# Reading a nanobody interface, edit by edit: an AfsA-related hotdog protein

The target is the AfsA-related hotdog domain-containing protein from *Streptomyces buecherae*; the chain shown may be only one domain of it. The site poses a mixed chemical problem. Greasy and aromatic surface (Y57, L92, P100, F126) lies close to positively charged arginines (R55, R63, R94) and to stretches of exposed backbone around G58 and Q98. A binder has to cover the first, tolerate the second and hydrogen-bond to the third.

Target sequence: MVVSEPAEAAPYGRFVTQLLASTYHRVFAAEGGDHLSGMLLLEAMRQTALLAAGRTYGLTPSRATMATSRVLFRARAEPGLPLTCTAVPGPLGRDAPQRPSVPVTVTLTQYGRRVAEATSTVLQDF

The binder is a nanobody, a single antibody domain that makes contact mainly through three loops, CDR1, CDR2 and CDR3. Residues are numbered sequentially along each chain, not by an antibody scheme.

Starting binder sequence: DVQLQASGGGSVQAGGSLRLSCVASQNISGILSVGWYRQVPGSQRERVALIIQKSTFYAGSVEGRFTISRDNAKNSIYLQMNNLKPEDSAVYYCRAVRYNDYWGQGTQVTVSS

Structure prediction before any mutation:
Amino acid sequence: MVVSEPAEAAPYGRFVTQLLASTYHRVFAAEGGDHLSGMLLLEAMRQTALLAAGRTYGLTPSRATMATSRVLFRARAEPGLPLTCTAVPGPLGRDAPQRPSVPVTVTLTQYGRRVAEATSTVLQDF
Amino acid sequence: DVQLQASGGGSVQAGGSLRLSCVASQNISGILSVGWYRQVPGSQRERVALIIQKSTFYAGSVEGRFTISRDNAKNSIYLQMNNLKPEDSAVYYCRAVRYNDYWGQGTQVTVSS
């Protein structure tokens, strides 16, 4: 797990996590120290989206699938600065008649600067 | 900590009906989803039916035959099983979810030809 447990979200279903310092340190050292990899940022967004859908609707994260993602990287994430991941789950829907789905919008920021954003769908595994 | 007590299993001839019940040990206000799962020895536990908010979701193999319901006043979750088939034989587990999973102990359903 590369993100913190979410802070208590407002009633509007917004979920906020932080990139964990221990994970940050390991990845920073392994990658030569000049920026965070896109893979780490994608994983942080993935974990935050799964937490948001799970905590909003009671989905089973170990059995949930991230389907269909649109991801945009806007800036390089700076090592050593706080990195915040925000996920907003949308309405519960259906991918198929008997398969729950939840759209989730995710944003990564550092000091208010948007680093990355994604739109994805969390599907409940059968 | 919530404990779930499942009951209502038993033996029945094919084509018969059973009603499973699951009673929570305490108030389950704020439960996000409830469901029934089943397992045969040597297999993974599979989803049978879910209620998430006001929406219901069924496994294809039971759609039209099984009905999940919830009675919040009784802290209870039910599974009405009609037109039972031998392949429905399994241990049935109830589940309730907030942040943690809470599972019942299981109740055996055996359907004979």

Everything below, structures and outcomes alike, was computed by structure prediction; none of it was measured. Each variant was compared with the reference, meaning the best design so far.

## 1. I52Q, Q53K, F57Y and Y58S

All four edits fell in CDR2. In the reference, binder I52 rested against target Y57, L92 and P100, and Q53 also touched Y57. Binder F57 covered a wide patch: L92, R94, Q98, R99 and P100. Y58 hydrogen-bonded to Q98 through its own backbone.

Model output for the four edits together: severely impaired binding to the target. The reference stayed as it was. The model did not settle on a placement for the new side chains, so there were no new contacts to read. One likely contributor was I52Q, which put a polar side chain where a greasy one had been buried, but the edits cannot be separated.

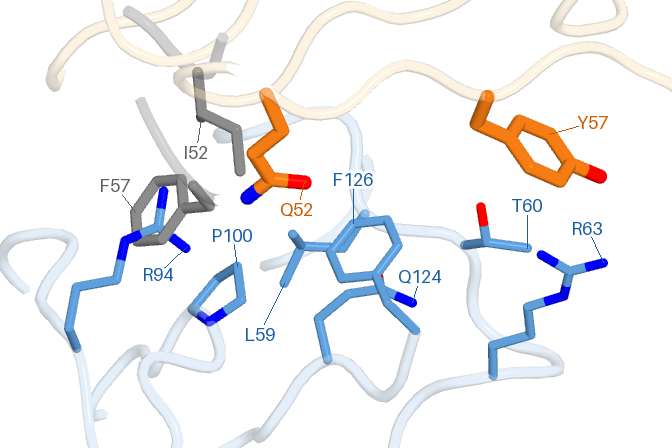
Close-up of I52Q and F57Y near target residues L59, R94, P100 and F126, with the old side chains in gray, the new ones in orange and the target's residues in blue. Dashes in these pictures mark polar contacts in a single prediction; only those that persist from model to model count as bonds in the text.

## 2. L32N, S33R, I52M and V97A

These edits spanned all three loops. Binder L32 (CDR1) lay against target T56, Y57 and G58, while the side chain of its neighbor S33 hydrogen-bonded to the backbone of G58. I52 sat on Y57, L92 and P100, and V97 (CDR3) touched G58.

The set on the target: probable impairment, and a large one. None of it was carried forward. Again the model offered no dependable pose. S33R may have hurt by bringing a bulky positive charge to a site already rich in arginines, though three other edits came with it.

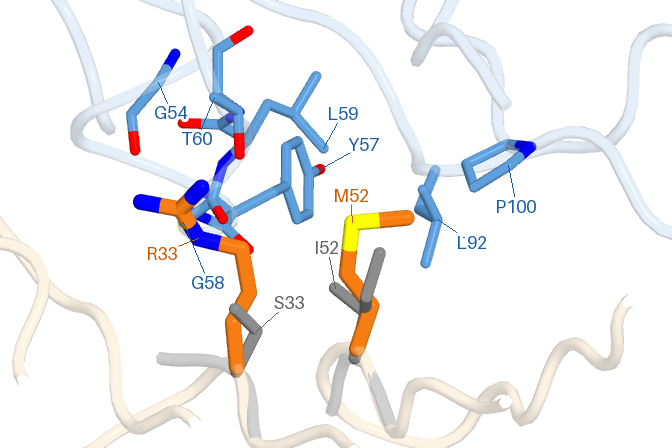
Close-up of I52M and S33R, the variant laid onto the earlier design's pose, with target residues Y57, G58, L92 and P100.

## 3. F57L

This edit stood alone. Binder F57 was the broadest single contact in CDR2, reaching target L92, R94, Q98, R99 and P100. Leucine is also greasy, but smaller and without an aromatic ring.

As a variant of the reference, F57L was predicted to be a much weaker binder of the target. F57 was kept. The variant's pose was too uncertain to show what replaced the old contacts. Because nothing else changed, the loss belongs to this edit, and it suggests that greasiness alone was not enough: the flat, wide ring probably mattered.

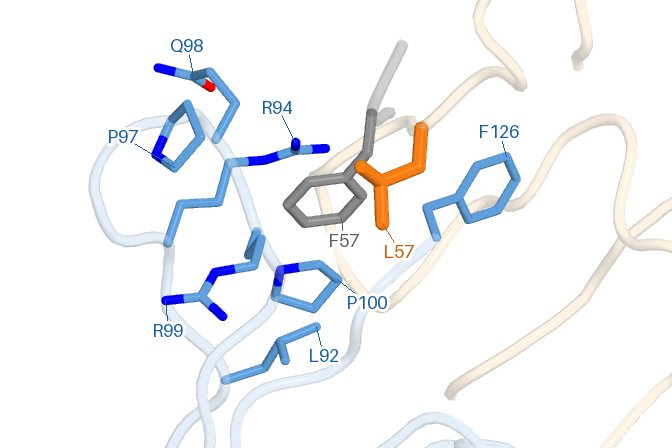
Close-up of F57L with target residues L92, R94, Q98, R99, P100 and F126.

## 4. L32P, S33L, L50A and Y99G

Two edits fell in CDR1, one in CDR2 and one in CDR3. Binder L32 touched target T56, Y57 and G58; the S33 side chain hydrogen-bonded to the backbone of G58; L50 only grazed Q124; and Y99 lay on R55.

Model output for this set: improved binding to the target. All four edits were carried forward into a new reference. P32 kept T56 and Y57, L33 now covered G58, and A50 met F126, while G99 had no steady contact. Framework residue R47 gained a salt bridge with D125, and three contacts to Q98 (from F57, Y58 and E63) disappeared. The smaller A50 may have let the binder sit closer to F126, but the gain belongs to the set.

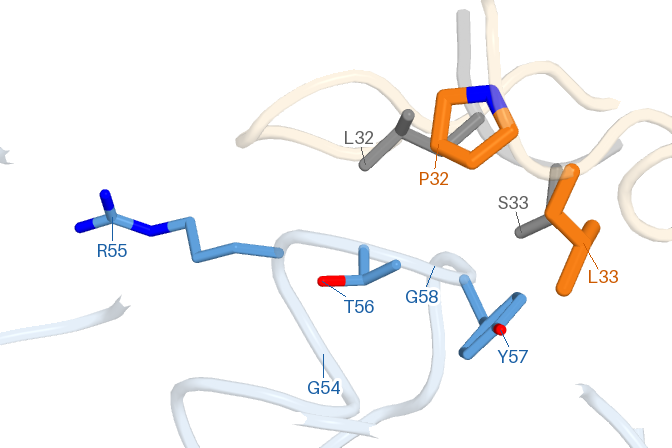
Close-up of L32P and S33L with target residues G54, R55, T56, Y57 and G58.

## 5. P32S and V97T

Binder P32 now rested on target T56 and Y57, and V97 on G58. Both edits introduced a hydroxyl group.

P32S with V97T on the target: probable impairment. Neither edit was kept. The S32 side chain hydrogen-bonded to the backbone of T56 and still touched Y57, T97 stayed against G58, and R95 gained a hydrogen bond to T60. The backbone pairing between binder Y58 and target P97 was lost. Serine offers less greasy surface than proline, which may have cost more than its hydrogen bond returned.

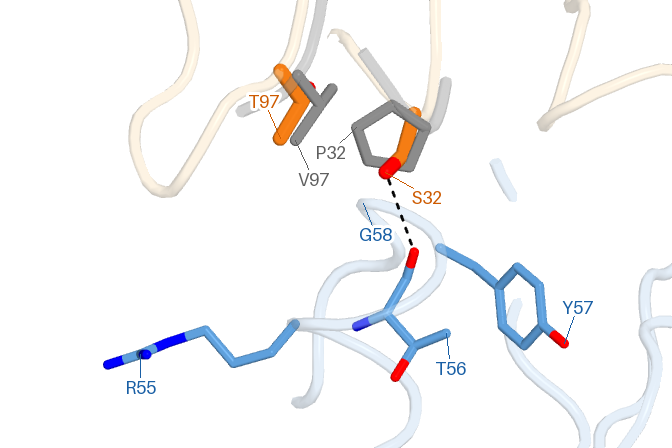
Close-up of P32S and V97T with target residues R55, T56, Y57 and G58.

## 6. A50L

This edit put the starting residue back at position 50, leaving the rest of the reference intact. Binder A50 sat against target F126.

As a variant of the reference, A50L was predicted to be a much weaker binder of the target. Alanine stayed. L50 found no steady partner, Y37 let go of F126, and R47 no longer lay against D125. The contacts to Q98 from F57, Y58 and E63 came back, as in the starting design, without rescuing the variant. Leucine was probably too large for the space beside F126.

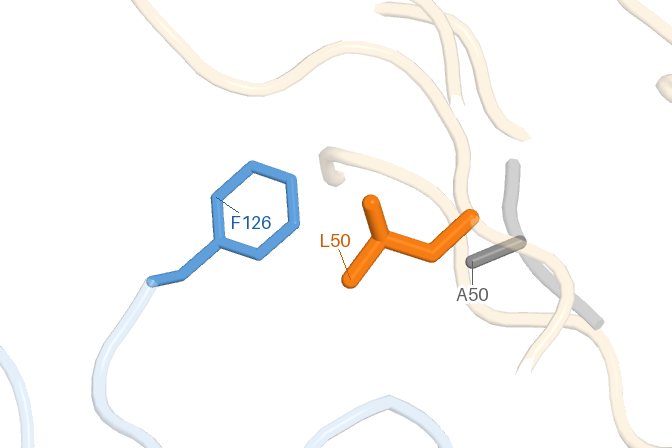
Close-up of A50L with target residue F126.

## 7. F57Q and Y58L

Binder F57 now covered target L92, R94, R99, P100 and F126. Its neighbor Y58 contributed a backbone-to-backbone hydrogen bond with P97.

Model output for F57Q with Y58L: strongly impaired binding to the target. The reference was unchanged. No trustworthy pose emerged. Glutamine is polar and lacks a ring, so it was a poor stand-in for phenylalanine on this greasy patch; the share owed to Y58L is unknown.

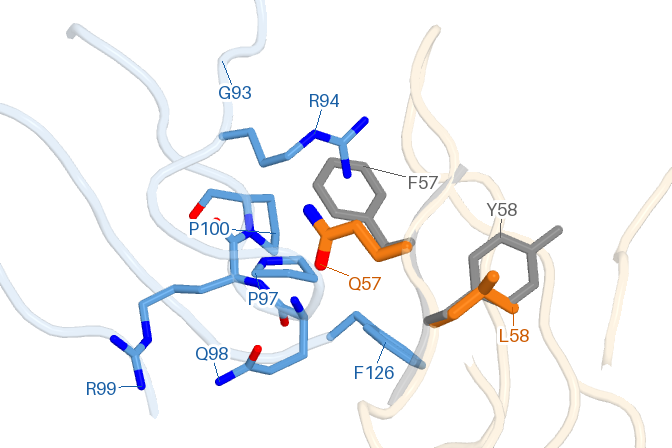
Close-up of F57Q and Y58L, the variant laid onto the earlier design's pose, with target residues R94, P97, R99, P100 and F126.

## 8. Q53R and Y58F

The side chain of binder Q53 hydrogen-bonded to the backbone of target T56 and rested on Y57. Y58 held its backbone pairing with P97. One edit added a positive charge; the other removed only a hydroxyl group.

Q53R with Y58F on the target: probable improvement. Both edits were carried forward. R53 and F58 reproduced the contacts of the residues they replaced, and R95 gained a hydrogen bond to T60. That extra bond may have helped, but the contacts do not show which edit mattered.

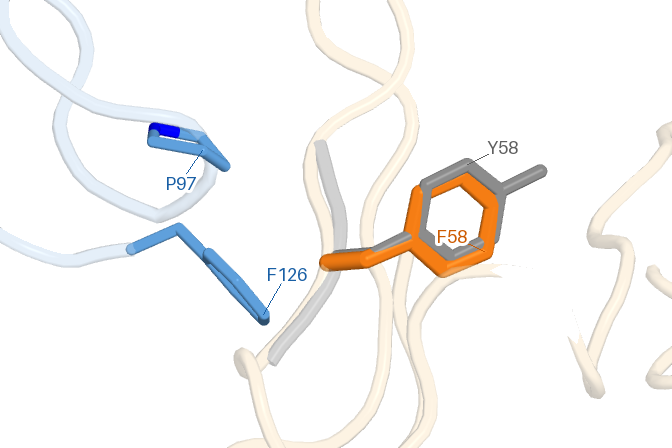
Close-up of Y58F with target residues P97 and F126.

## 9. F58Y and A59Q

The first edit undid Y58F; the second enlarged a neighbor. Binder F58 paired backbone to backbone with target P97, and A59 made only slight contact with Q98 and F126.

As a variant of the reference, the pair was predicted to be a weaker binder of the target. Neither edit was kept. Y58 lost the pairing and only brushed Q98, Q59 found no steady partner, and R47 lost its contacts with Q98 and the backbone of F126. The larger, polar Q59 may have disturbed this edge, but the effect of F58Y cannot be separated from it.

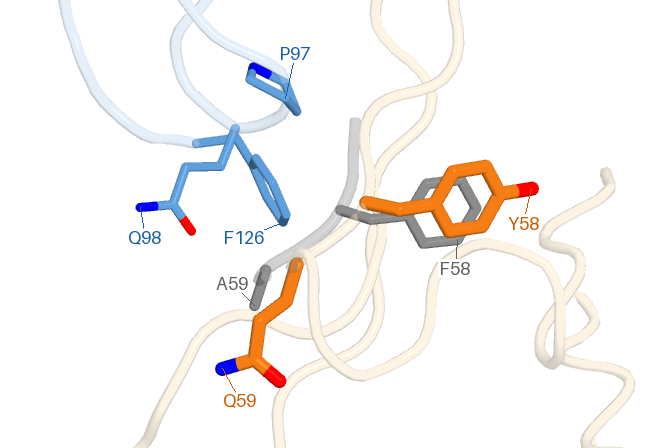
Close-up of F58Y and A59Q with target residues P97, Q98 and F126.

## 10. A50G and R95L

Binder A50 touched target F126. R95 (CDR3) hydrogen-bonded to T60, yet it also sat near R63, which carries the same charge. Removing that repulsion might look attractive.

Model output for A50G with R95L: severely impaired binding to the target. Both original residues stayed. The pose was unreliable. Leucine cannot hydrogen-bond to T60 through its side chain, a plausible cost, although A50G may have contributed too.

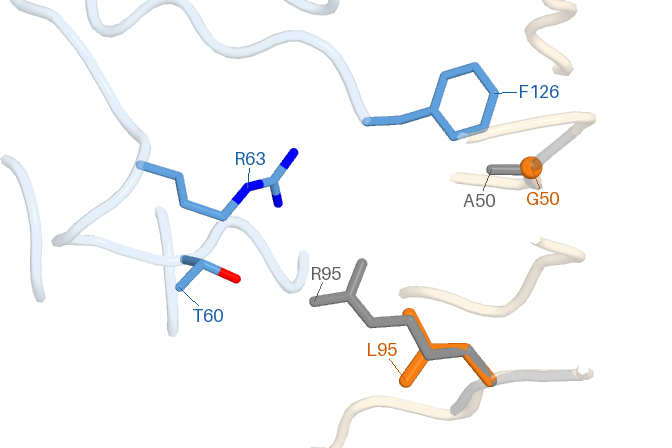
Close-up of R95L and A50G, the variant laid onto the earlier design's pose, with target residues T60, R63 and F126.

## 11. S55G

Binder S55, in CDR2, made only marginal contact with target L92 and R94. The edit removed its small polar side chain.

S55G on the target: probable impairment, and a large one. Serine was retained. The model gave no firm placement for the variant, and the slight contacts of S55 do not explain so big a loss.

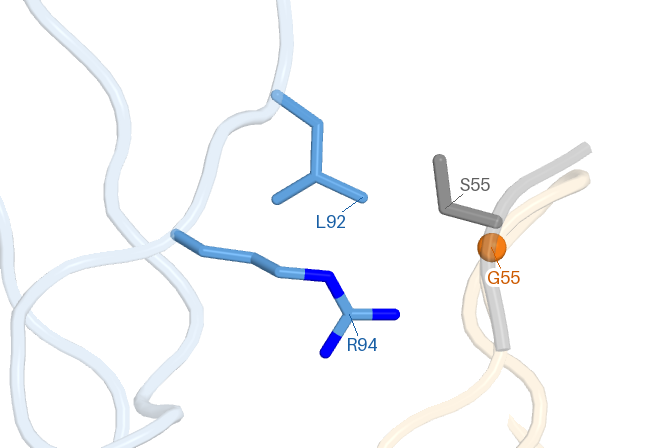
Close-up of S55G with target residues L92 and R94.

## 12. S29A

Binder S29, in CDR1, had no steady contact with the target. The edit exchanged its hydroxyl group for a hydrogen.

As a variant of the reference, S29A was predicted to be an about equally effective binder of the target. It was not carried forward. A29 had no steady contact either, which fits a position lying outside the interface.

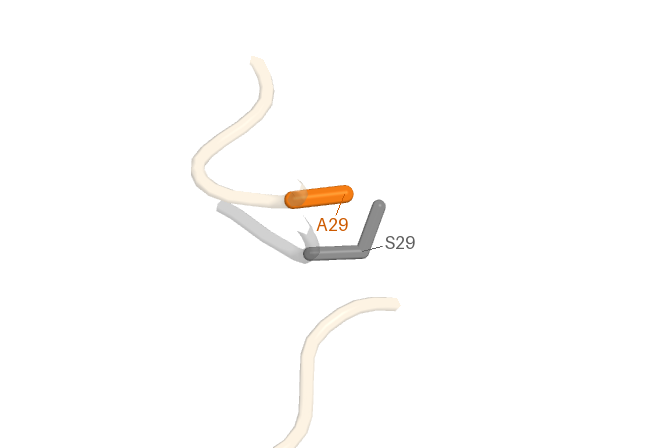
Close-up of S29A, with no target residue close enough to be drawn.

## 13. R53H and D101Y

The side chain of binder R53 hydrogen-bonded to the backbone of target T56 and lay on Y57. D101, in CDR3, was only marginally in touch with T60.

Model output for R53H with D101Y: strongly impaired binding to the target. The reference kept R53 and D101. With no dependable pose, the cause stayed open; D101Y swapped a small negative side chain for a large aromatic one, which may have been hard to accommodate.

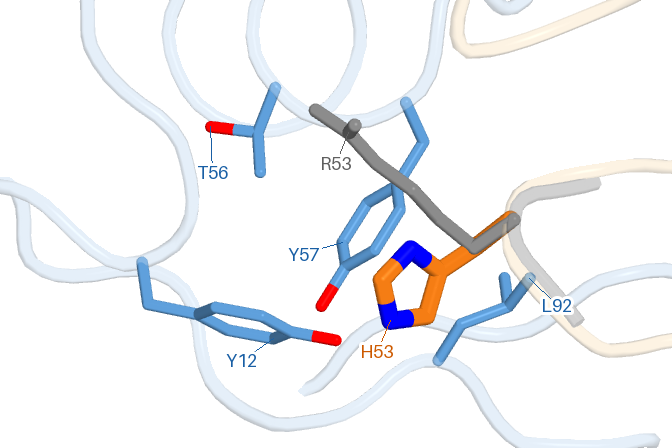
Close-up of R53H with target residues Y12, T56, Y57 and L92.

## 14. I52V and F57D

Binder I52 rested on target Y57, L92 and P100, and F57 on L92, R94, R99, P100 and F126. The first edit trimmed a greasy side chain; the second brought a negative charge near two arginines.

I52V with F57D on the target: probable impairment, again large. Neither edit was adopted. The model reached no clear pose. Any attraction to the arginines evidently did not make up for the other changes, probably because a charged side chain suits L92, P100 and F126 badly.

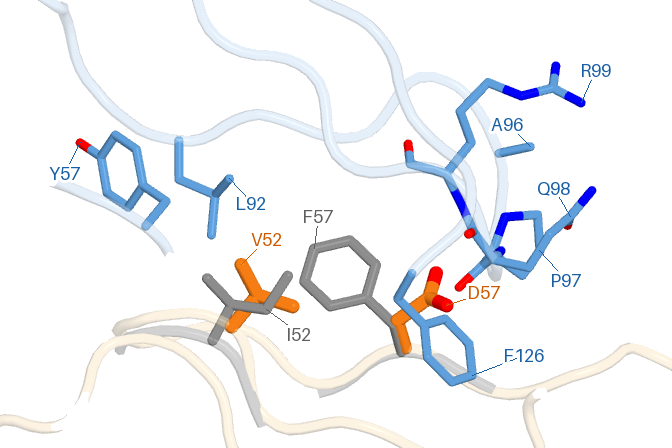
Close-up of F57D and I52V, the variant laid onto the earlier design's pose, with target residues Y57, L92, R99 and F126.

## 15. P32T and F57L

Binder P32 lay on target Y57 and G58, and F57 on its usual patch of L92, R94, R99, P100 and F126. F57L had been tried alone on the starting design; here it met a changed background.

As a variant of the reference, the pair was predicted to be a much weaker binder of the target. Proline and phenylalanine stayed. No new contacts could be read with confidence. The result agrees with the earlier loss of the aromatic ring, though P32T may have added to it.

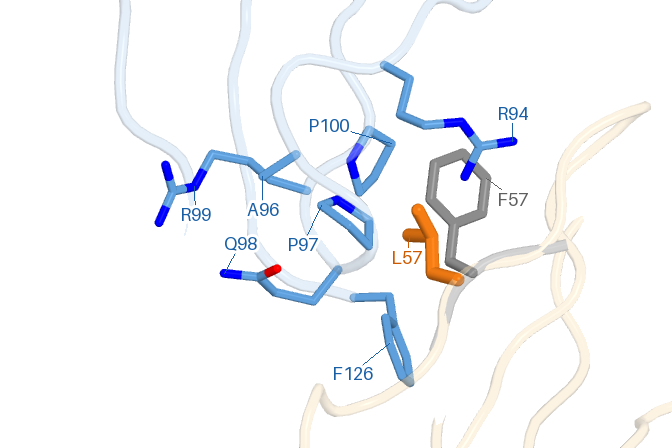
Close-up of F57L, the variant laid onto the earlier design's pose, with target residues R94, Q98, R99, P100 and F126.

## 16. V97S

Binder V97 touched target G58 without hydrogen-bonding to it. Serine is smaller and carries a hydroxyl group.

Model output for V97S: improved binding to the target. The edit was carried forward. The S97 side chain hydrogen-bonded to the backbone of G58 while keeping its contact there. Nearby, R98 came to rest on R55, G99 paired backbone to backbone with G54, and R47 hydrogen-bonded to Q98. The new bond at G58 is a likely reason. Threonine, tried here earlier beside P32S, also has a hydroxyl group but showed no such bond, so serine's smaller size may matter.

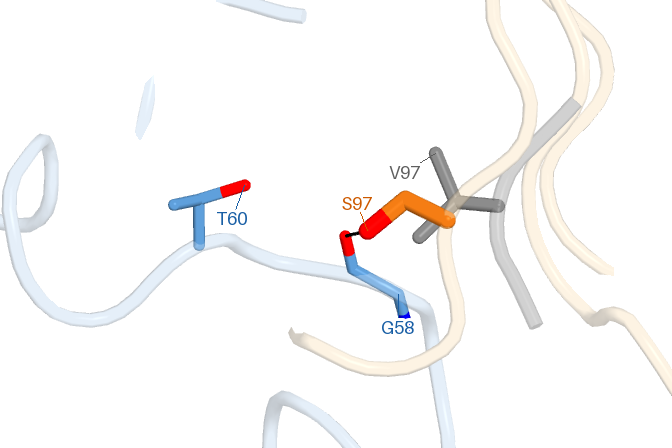
Close-up of V97S with target residues G58 and T60.

## 17. P32L and R53A

Binder P32 rested on target T56 and Y57. The R53 side chain hydrogen-bonded to the backbone of T56 and covered Y57.

P32L with R53A on the target: probable impairment, and a large one. Both edits were dropped. L32 touched Y57 and G58, while A53 kept only Y57. Farther off, R47 lost its hydrogen bond to Q98, and R98 came away from R55. Alanine's side chain cannot hydrogen-bond, which probably explains the lost link to T56, but P32L may share the blame.

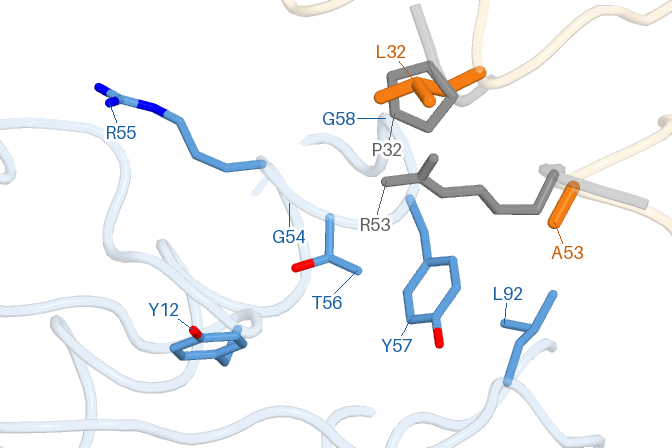
Close-up of P32L and R53A with target residues T56, Y57, G58 and L92.

## 18. F57L, A59L, R95T and G99L

Binder F57 covered target L92, R94, Q98, P100 and F126; A59 was only lightly in touch with Q98 and F126; R95 hydrogen-bonded to T60; and G99 paired with the backbone of G54.

As a variant of the reference, this set was predicted to be a much weaker binder of the target. None of it was carried forward. The model gave no reliable placement. The loss of the ring at position 57 is a likely contributor, since F57L alone had already been costly, but the other three edits were not isolated.

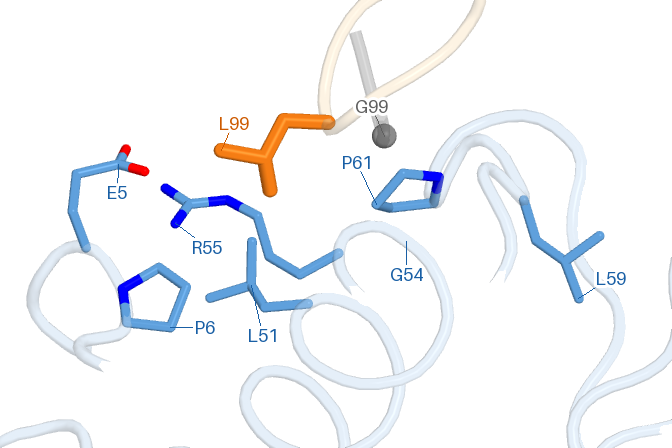
Close-up of G99L, the variant laid onto the earlier design's pose, with target residues G54, R55, L59 and P61.

## The best design, and what this target wants

The best design was the reference set by V97S. It differs from the start by L32P, S33L, L50A, Q53R, Y58F, V97S and Y99G, and was predicted to bind far better.

Best binder sequence: DVQLQASGGGSVQAGGSLRLSCVASQNISGIPLVGWYRQVPGSQRERVAAIIRKSTFFAGSVEGRFTISRDNAKNSIYLQMNNLKPEDSAVYYCRASRGNDYWGQGTQVTVSS

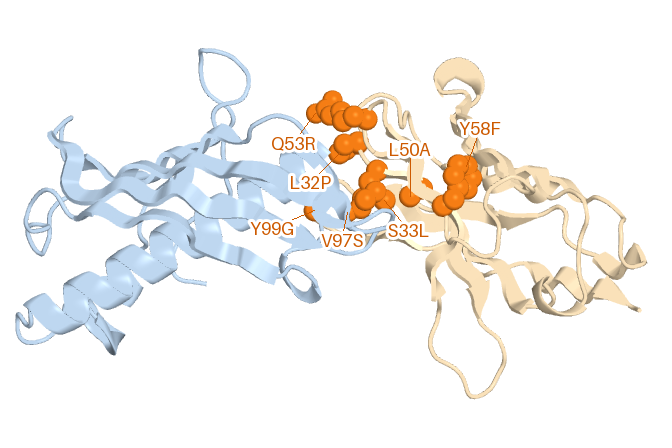
The whole final complex, with the target in pale blue, the binder in pale orange and the side chains that differ from the start shown as orange spheres.

The predictions favor an aromatic anchor at binder position 57, spread over target L92, R94, P100 and F126. Leucine failed there on its own, and every other replacement failed in company. Beside it, position 52 seems to want isoleucine against Y57, L92 and P100, though its replacements were never tested alone. Position 50 favors alanine next to F126: leucine alone was costly, and glycine failed only alongside R95L.

Around the helix, the predictions favor serine at 97, small and able to hydrogen-bond to the backbone of G58. They also favor arginine at 53, reaching the backbone of T56, and proline at 32 and leucine at 33 as compact greasy cover, though these three arrived with other edits. Arginine at 95 is worth keeping for T60 despite the nearby R63. Glycine at 99 leaves room for backbone pairing with G54. Serine at 55 should stay, for reasons the contacts do not reveal, while position 29 looks free to vary.

What to avoid, then, is polar or charged replacement of the greasy CDR2 anchors, extra bulk beside F126, and the assumption that a residue with few contacts can be changed safely.